User: A tryptophan sits on a strand at the edge of this site on the Immunity protein 63 domain-containing protein from Acinetobacter. What makes a good minibinder for that surface?

Target sequence: MANSLELESLVNKLISTYLLKGIQPDDLATALFEEEYEEFIITKNRTTDVLVVKLSFFEINDEDISTLHKFRYTYEMSTKTLIKIEQSIGAGKFKIQWDRSIVIQELMSSIGNLISPEDFKKMYLDNLPKDVSSKLYLVA

Starting binder: QRLLNLALFMEENEEELFDYYVETFAGGGNGESSKMLKKIATKAFRKENKEVVEELYEEAEEEAAQ

In silico complex, binder last:
């Protein structure tokens, strides 16, 4: 039998990833006058239904050195849903730090290693709205 | 009913949902977190979580009234 605390944590993350759209461009923009962004750029592509927020700022690391942090937040415009976060630090390349589809796939796989589809349905899916639960199934 | 169960679930697990949200959106969770983004993500979570829970309760109330 799987560790119930580990299972609960994975399920909470899965549900959170489906239900919460994530940090929004207007949330990020509230800091324009209070925080020292070096750049804050919004780009829309209506053909691909994508909105990208690029922002950057300096932050002092553990060695008391100021480094430039760059972030790219990618959204699906029609749903206002955050899809991907990319980060570059200093001269580093952008690396994916979070991707909604990948995280969901990994969470569902991890849950599937801990609990059977029947038990997952009984313990969790049966307590969720059908439009949410129909999107949450285990890949075995 | 399922809508009420989900709203209660989110309220009962709010602290863990908060931790996941802030860790995820304040730096991608890979060890290079941002103090500035943590502050922003904290406010964003409280706003979105409240809205989602309120919508779930409203939808449940509408279903019960039918």
């Amino acid at each position: 039998m799987a560790n119930s605390l580990e299972l609960e944590s994975l399920v909470n993350k899965l549900i959170s990833t489906y239900l919460l759209k994530g940090i929004q461009p207007d949330d990020l923009a509230t800091a324009l006058f209070e925080e020292e962004y070096e750049e804050f750029i919004i780009t829309k592509n209506r053909t691909t239904d994508v909105l990208v927020v690029k922002l950057s700022f300096f932050e002092i690391n553990d060695e008391d050195i100021s480094t430039l942090h760059k972030f790219r937040y990618t959204y699906e415009m029609s749903t206002k849903t955050l899809i991907k976060i990319e980060q570059s630090i200093g001269a580093g390349k952008f690396k994916i730090q979070w991707d909604r589809s990948i995280v969901i796939q990994e969470l569902m796989s991890s849950i599937g290693n801990l609990i059977s589809p029947e038990d997952f349905k009984k313990m969790y899916l049966d307590n969720l709205p059908k439009d949410v639960s129909s999107k949450l199934y285990l890949v075995a | 009913q399922r809508l009420l169960n989900l709203a209660l679930f989110m309220e009962e697990n709010e602290e863990e949902l908060f931790d996941y949200y802030v860790e995820t959106f304040a730096g991608g969770g890979n060890g290079e977190s941002s103090k500035m983004l943590k502050k922003i993500a904290t406010k964003a979570f409280r706003k979105e979580n409240k809205e989602v829970v309120e919508e779930l309760y409203e939808e449940a109330e509408e279903e019960a009234a039918q």

Expert: The binder meets the site with two helices and the loop between them. Every structure and outcome here is a computational prediction, with no laboratory measurement behind it. Each mutant is compared with the working design, the best so far. Edited residues are the binder's, and the partners they touch are the target's.

User: In the first helix, Phe9 rests against target Asn12 and Ile15. Is F9R an improvement?

Expert: Yes, a predicted improvement, and it becomes the working design. Arg9 forms a salt bridge with Glu8, hydrogen-bonds to Asn12 and lies against Tyr124. A long, positive side chain probably suits this partly polar patch better than a ring does.

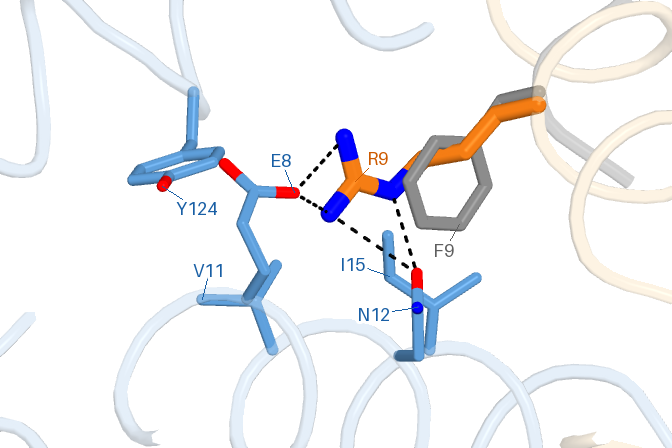
F9R near target Glu8, Asn12 and Tyr124, with the old side chain gray, the new one orange and target residues blue. Throughout, dashed lines are the polar contacts of just the one model drawn; the discussion ignores those that don't recur across predictions.

User: Ser33, in the loop, only grazes target Glu59. How does S33Y affect the favourability of binding?

Expert: It is essentially unaffected in the prediction, so the edit is dropped. The tyrosine finds no lasting partner, which probably leaves its bulk with little to contribute.

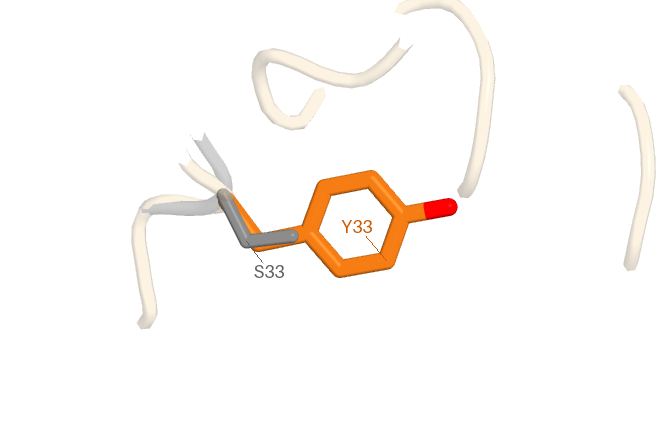
S33Y, with no target residue close enough to draw.

User: Loop residue Asn30 brushes target Gln97, while Ser34 touches Phe57 and hydrogen-bonds to Glu59. What happens to affinity with N30Y and S34R?

Expert: Predicted affinity holds steady, and neither is kept. Arg34 hardly reaches Glu59, but Tyr30 gains a backbone hydrogen bond to it, so gains and losses may cancel.

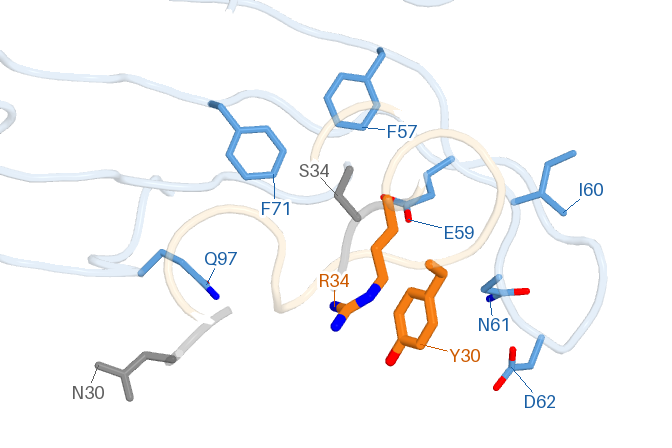
N30Y and S34R near target Phe57, Glu59 and Gln97.

User: Arg2 lies along target residues 127 to 130, close to the like charge of Lys130. Leu6 touches Leu19, Leu128 and Pro129, Glu16 bonds to Ser9 and Asn12, and Gly29 has no regular partner. Do R2K, L6R, E16R and G29P improve things?

Expert: No, the prediction is a large step backward. Lys2 touches only Asp126, Arg16 loses its hold and Pro29 skims Gln97. Arg6 bonds to the Leu128 backbone but leaves Leu19 and Pro129. Putting charge into that greasy patch may be costly, though no edit is isolated.

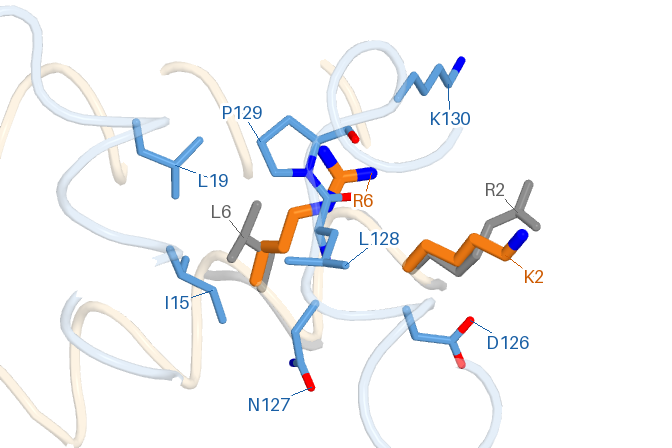
R2K and L6R near target Leu19, Asp126, Leu128 and Pro129.

User: Tyr21 covers target Leu20 and Gly22 and hydrogen-bonds to the Ile23 backbone. What does Y21D do to the favourability of binding?

Expert: It goes down in the model. Asp21 bonds to Ser16 instead, and seems too short and polar either to cover the leucine or to reach that backbone. Tyr21 stays.

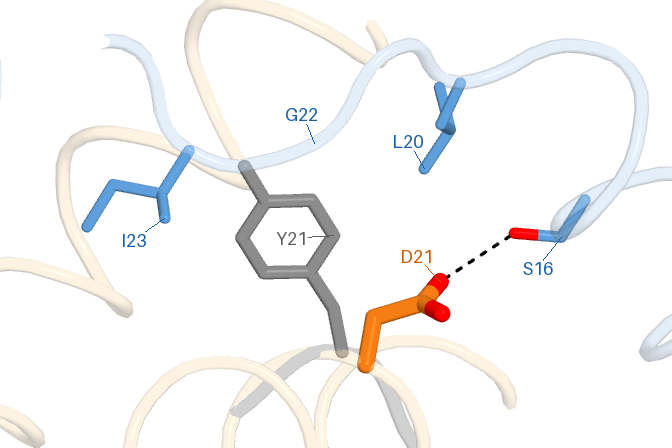
Y21D near target Ser16, Leu20, Gly22 and Ile23.

User: Leu3 touches target Pro129, Arg9 pairs with Glu8, Tyr20 meets Lys13 and Thr17, and Gly27 grazes Gln97. What happens to affinity with L3V, R9E, Y20M and G27S?

Expert: Predicted affinity falls sharply. Val3 and Ser27 make only glancing contact, and Met20 keeps Lys13 but loses the Thr17 hydrogen bond. Glu9 puts a negative charge beside Glu8, a plausible cause, although the other edits may share the blame.

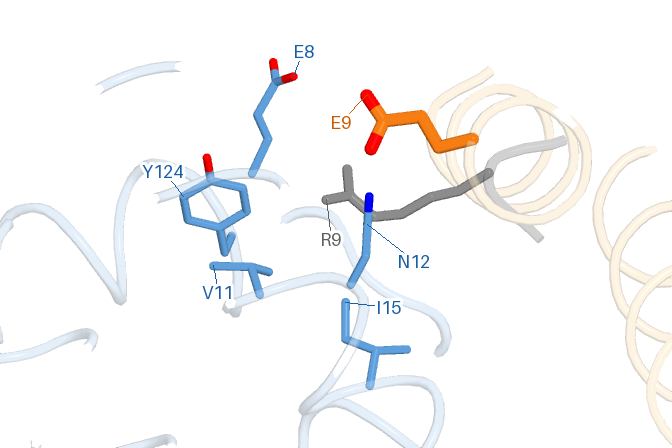
R9E near target Glu8, Asn12 and Tyr124.

User: In the second helix, Met36 lies against target Glu35, Tyr37 and Phe57. Is M36K an improvement?

Expert: No, it is predicted to be on par, so methionine stays. Lys36 retains only Phe57, suggesting that the other contacts are dispensable or offset by shifts elsewhere.

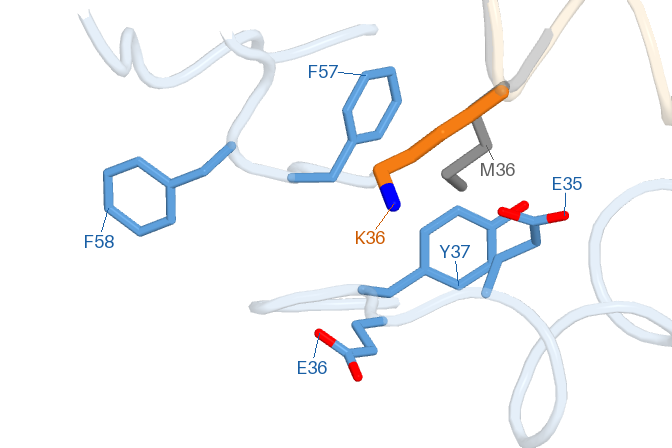
M36K near target Glu35, Tyr37 and Phe57.

User: Arg2 still runs along the target loop near Lys130, and Leu3 touches Pro129. How do R2P and L3Y affect the favourability of binding?

Expert: It goes up in the prediction, and both join the working design. Pro2 sits against Leu128 and Pro129, while Tyr3 keeps Pro129 and adds a hydrogen bond to Asp131. That bond may help, as may removing the charge near Lys130, but the effects cannot be separated.

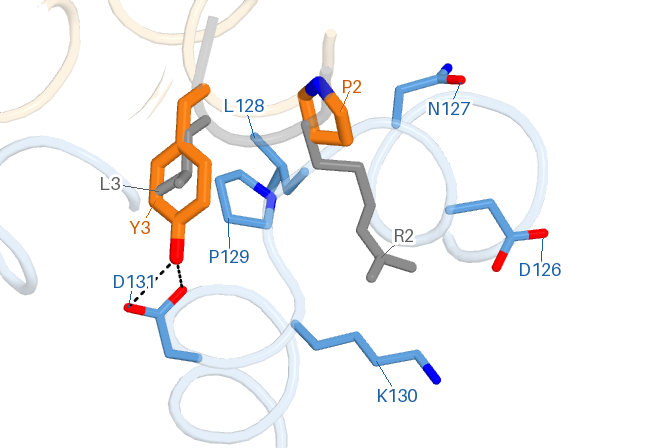
R2P and L3Y near target Leu128, Pro129, Lys130 and Asp131.

User: Tyr20 leans on target Lys13. Glu48 touches Leu20 and Lys21 and bonds to the backbone of Lys21 and Gly22. What happens to affinity with Y20W and E48Y?

Expert: Modelled affinity falls a long way. Trp20 spreads onto Ser16 and Thr17, while Tyr48 moves to Gln24 and Asp27. The new contacts apparently fail to replace the glutamate's backbone bonds, though the tryptophan could also hurt.

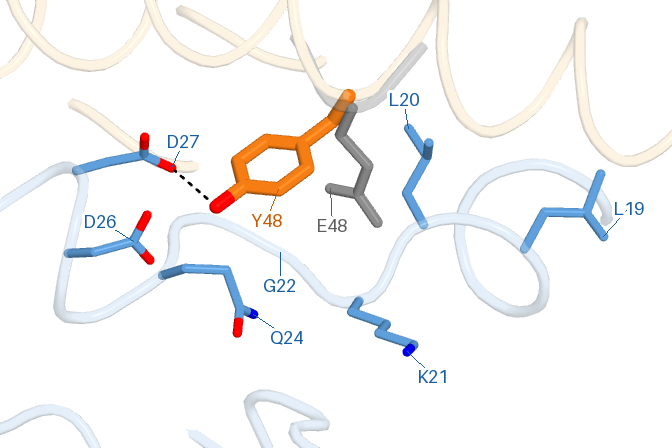
E48Y near target Leu20, Lys21, Gly22, Gln24 and Asp27.

User: Leu6 nestles among target Ile15, Leu19, Leu128 and Pro129. Arg9 holds Glu8, Tyr21 bonds to Ile23, and Glu32 meets Gln87 and Ile89. Are L6Y, R9G, Y21F and E32K an improvement?

Expert: No, they are computed to be far worse. Tyr6 gains a bond to the Tyr124 backbone but leaves Leu19 and Pro129. Gly9 cannot form the salt bridge, Phe21 lacks the hydroxyl for bonding to Ile23, and Lys32 drifts from its partners. Any of these losses could matter.

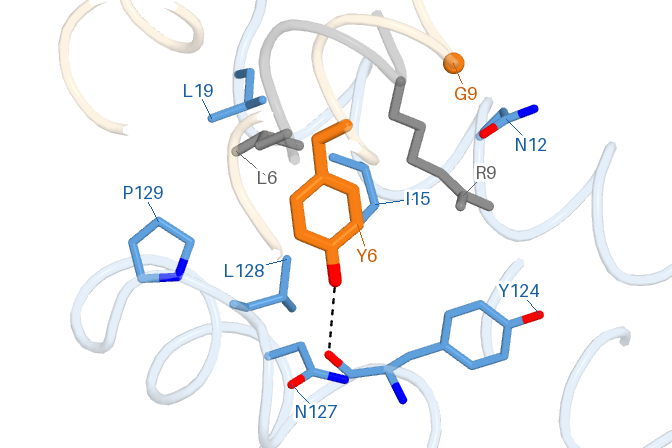
L6Y and R9G near target Asn12, Leu19, Tyr124 and Pro129.

User: Glu16 bonds to target Ser9 and Asn12, and Glu32 to Gln87 through its backbone. Ala44 touches Asp27, and Lys47 pairs with Asp26 and Asp27. How do E16D, E32L, A44G and K47D affect the favourability of binding?

Expert: The model has it going down. Asp16 disengages, Leu32 and Gly44 hardly touch the target, and Asp47 faces the like charge of Asp27. Trading salt bridges for repulsion is a likely contributor.

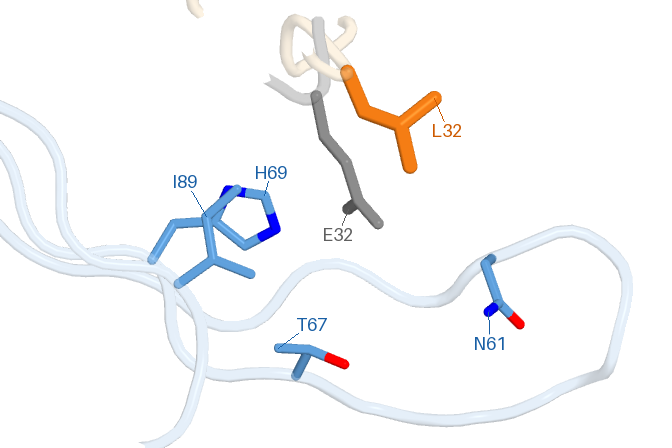
E32L near target His69 and Ile89.

User: Tyr20 touches target Lys13, and Tyr21 spans Leu20, Gly22 and Ile23. Met36 meets Tyr37 and Phe57, while Ile40 fits against Asp27, Leu28 and Ala31. What happens to affinity with Y20Q, Y21S, M36E and I40F?

Expert: Predicted affinity drops steeply. Gln20 keeps Lys13, but Ser21 loses contact, Glu36 sits by the negative Glu35, and Phe40 shifts to Thr30, Ala31 and Glu34. Losing the ring at 21 probably contributes, given Y21D, and repulsion and bulk may add to it.

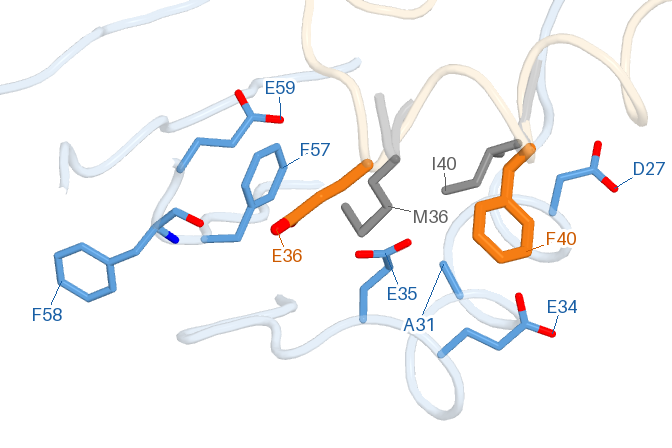
M36E and I40F near target Asp27, Ala31, Glu34 and Glu35.

User: Phe25 touches target Gly22, Ile23, Leu82, Ile85 and that tryptophan, Trp98. Is F25H an improvement?

Expert: No, it is on par in the prediction and is not kept. His25 still reaches Ile23, Ile85 and Trp98. Greasy as this pocket is, it seems to tolerate a more polar occupant.

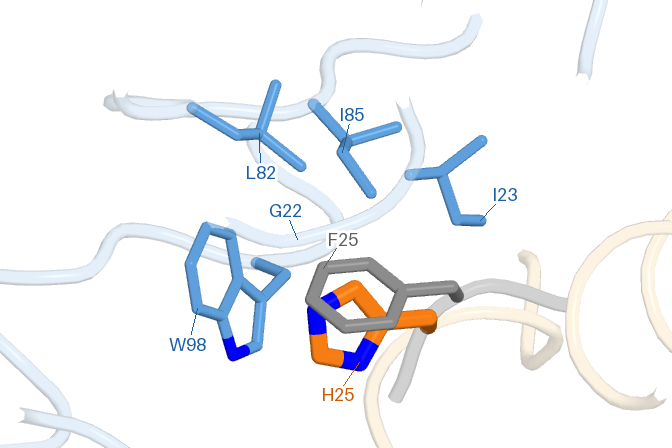
F25H near target Ile23, Ile85 and Trp98.

User: Arg9 engages target Glu8, Asn12 and Tyr124. Tyr21 bonds to Ile23, Phe25 fills the Trp98 pocket, and Ala44 touches Asp27. How do R9K, Y21E, F25M and A44G affect the favourability of binding?

Expert: It is predicted to go down. Lys9 keeps the salt bridge but loses the Asn12 hydrogen bond and Tyr124. Met25 retains most of the pocket, and Gly44 only skims Asp27. Glu21 turns to Ser16 as aspartate did, making it a reasonable suspect.

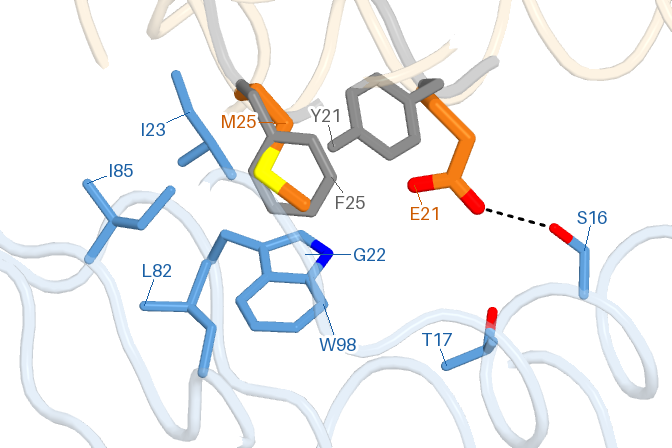
Y21E and F25M near target Ser16, Ile23 and Trp98.

User: Asn13 hydrogen-bonds to target Asn12, Glu32 meets Gln87 and Ile89, Leu37 touches Phe57 and Phe71, and Ala41 grazes Ile23. What happens to affinity with N13S, E32F, L37V and A41G?

Expert: Computed affinity falls. Phe32 adds contacts with Lys95 and Gln97, and Val37 and Gly41 keep the same neighbours, but Ser13 loses the hydrogen bond. That loss, or a helix loosened by glycine, might outweigh the added surface.

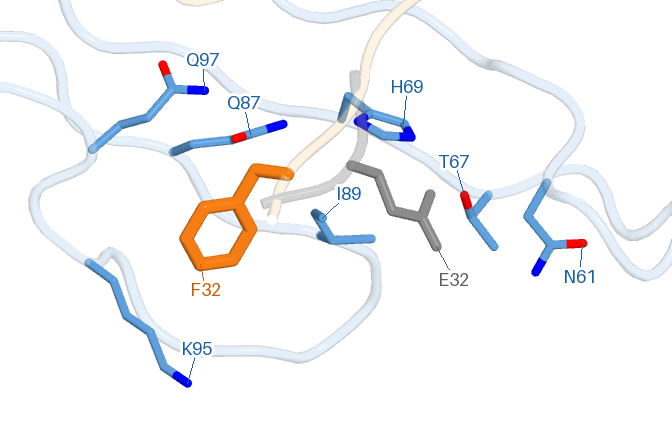
E32F near target Gln87, Ile89, Lys95 and Gln97.

User: Pro2 touches target Leu128 and Pro129, and Phe25 occupies the Trp98 pocket. Ser33 has no regular partner, and Asn49 brushes Leu20. Are P2R, F25Q, S33P and N49F an improvement?

Expert: Yes, a predicted improvement, and all enter the working design. The restored Arg2 bonds to the Asp126 backbone. Gln25 gives up most of the pocket but bonds to the Ile23 backbone, while its own backbone bonds to Tyr73. Pro33 and Phe49 make little or no contact. The new bonds or a stiffer loop may help, but no single edit can take the credit.

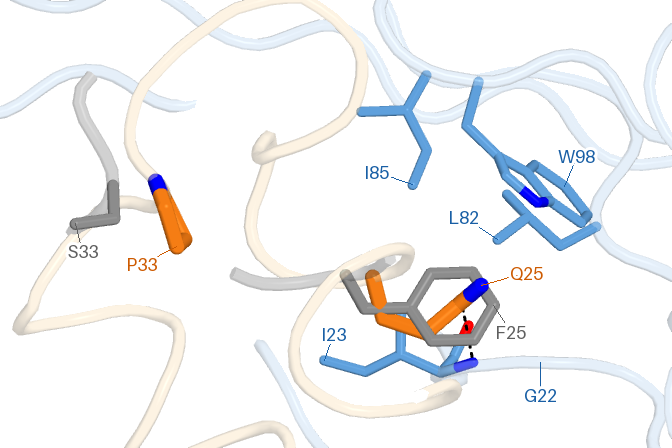
F25Q and S33P, with target Ile23, Ile85 and Trp98.

User: Ser34 touches target Phe57 and Phe71 and bonds to Glu59, while Met36 meets Glu35, Tyr37 and Phe57. How do S34P and M36L affect the favourability of binding?

Expert: The model shows no real change, so neither is kept. Pro34 loses the Glu59 bond, but Leu36 makes one through its backbone. Both stay against the aromatic rings, so this looks like an even trade.

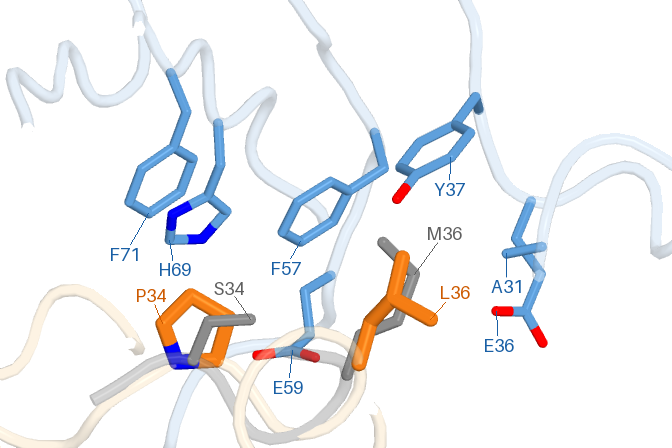
S34P and M36L near target Tyr37, Phe57, Glu59 and Phe71.

User: Glu48 still bonds to the backbone of target Lys21 and Gly22. What happens to affinity with E48W alone?

Expert: Predicted affinity falls, and glutamate stays. Trp48 lies against Leu19 and Leu20 but forfeits those bonds. This target loop appears to favour a hydrogen-bond acceptor over extra greasy surface, which also fits the mutant carrying E48Y.

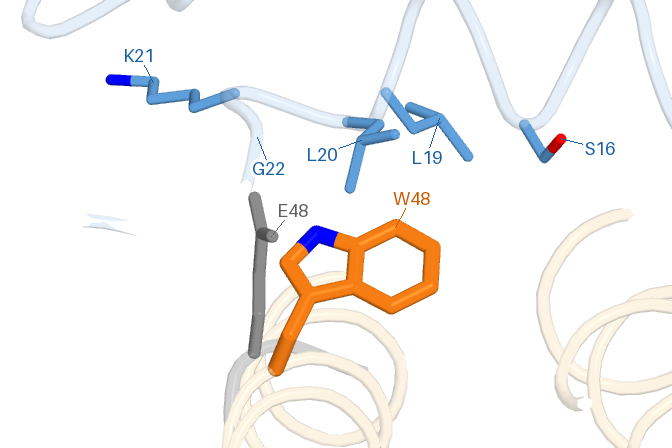
E48W near target Leu19, Leu20, Lys21 and Gly22.

User: Glu16 hydrogen-bonds to target Ser9, and Asn30 bonds through its backbone to Gln97. Are E16F and N30L an improvement?

Expert: No, they are predicted to be on par and are dropped. Phe16 lies across Ser9, Asn12 and Lys13, perhaps making up for the lost bond. Leu30 keeps the backbone bond, which needs no particular side chain.

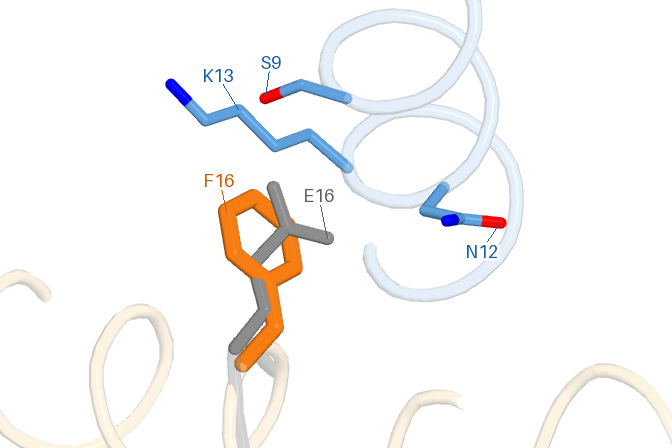
E16F near target Ser9, Asn12 and Lys13.

User: Which design is best overall, and what does this target want?

Expert: The best carries L3Y, F9R, F25Q, S33P and N49F, and is predicted to bind far better than the start.

Final binder: QRYLNLALRMEENEEELFDYYVETQAGGGNGEPSKMLKKIATKAFRKEFKEVVEELYEEAEEEAAQ

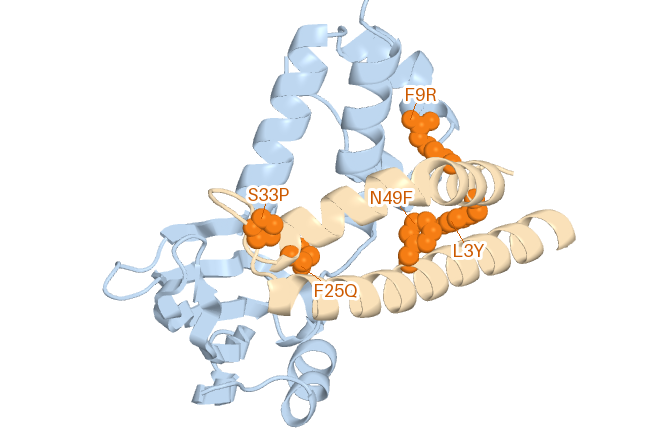
The final complex, with the target pale blue, the binder pale orange and side chains that differ from the start as orange spheres.

The clearest preferences in the predictions are arginine at binder position 9 for target Glu8 and Asn12, tyrosine at 21 for Leu20 and the Ile23 backbone, and glutamate at 48 for the Lys21 and Gly22 backbone.

Evidence from combined edits is less certain. It favours Tyr3 beside target Pro129 and Asp131, leucine at 6 and isoleucine at 40 for compact hydrophobic contacts, and lysine at 47 facing Asp26 and Asp27. Position 25 accepts polar side chains, and 16, 30, 33, 34 and 36 allow some variation.

The predictions argue against acidic side chains facing the target's acidic residues, against replacing the ring at 21 with a small or charged group, and against sacrificing hydrogen bonds to the target backbone for aromatic bulk at 48.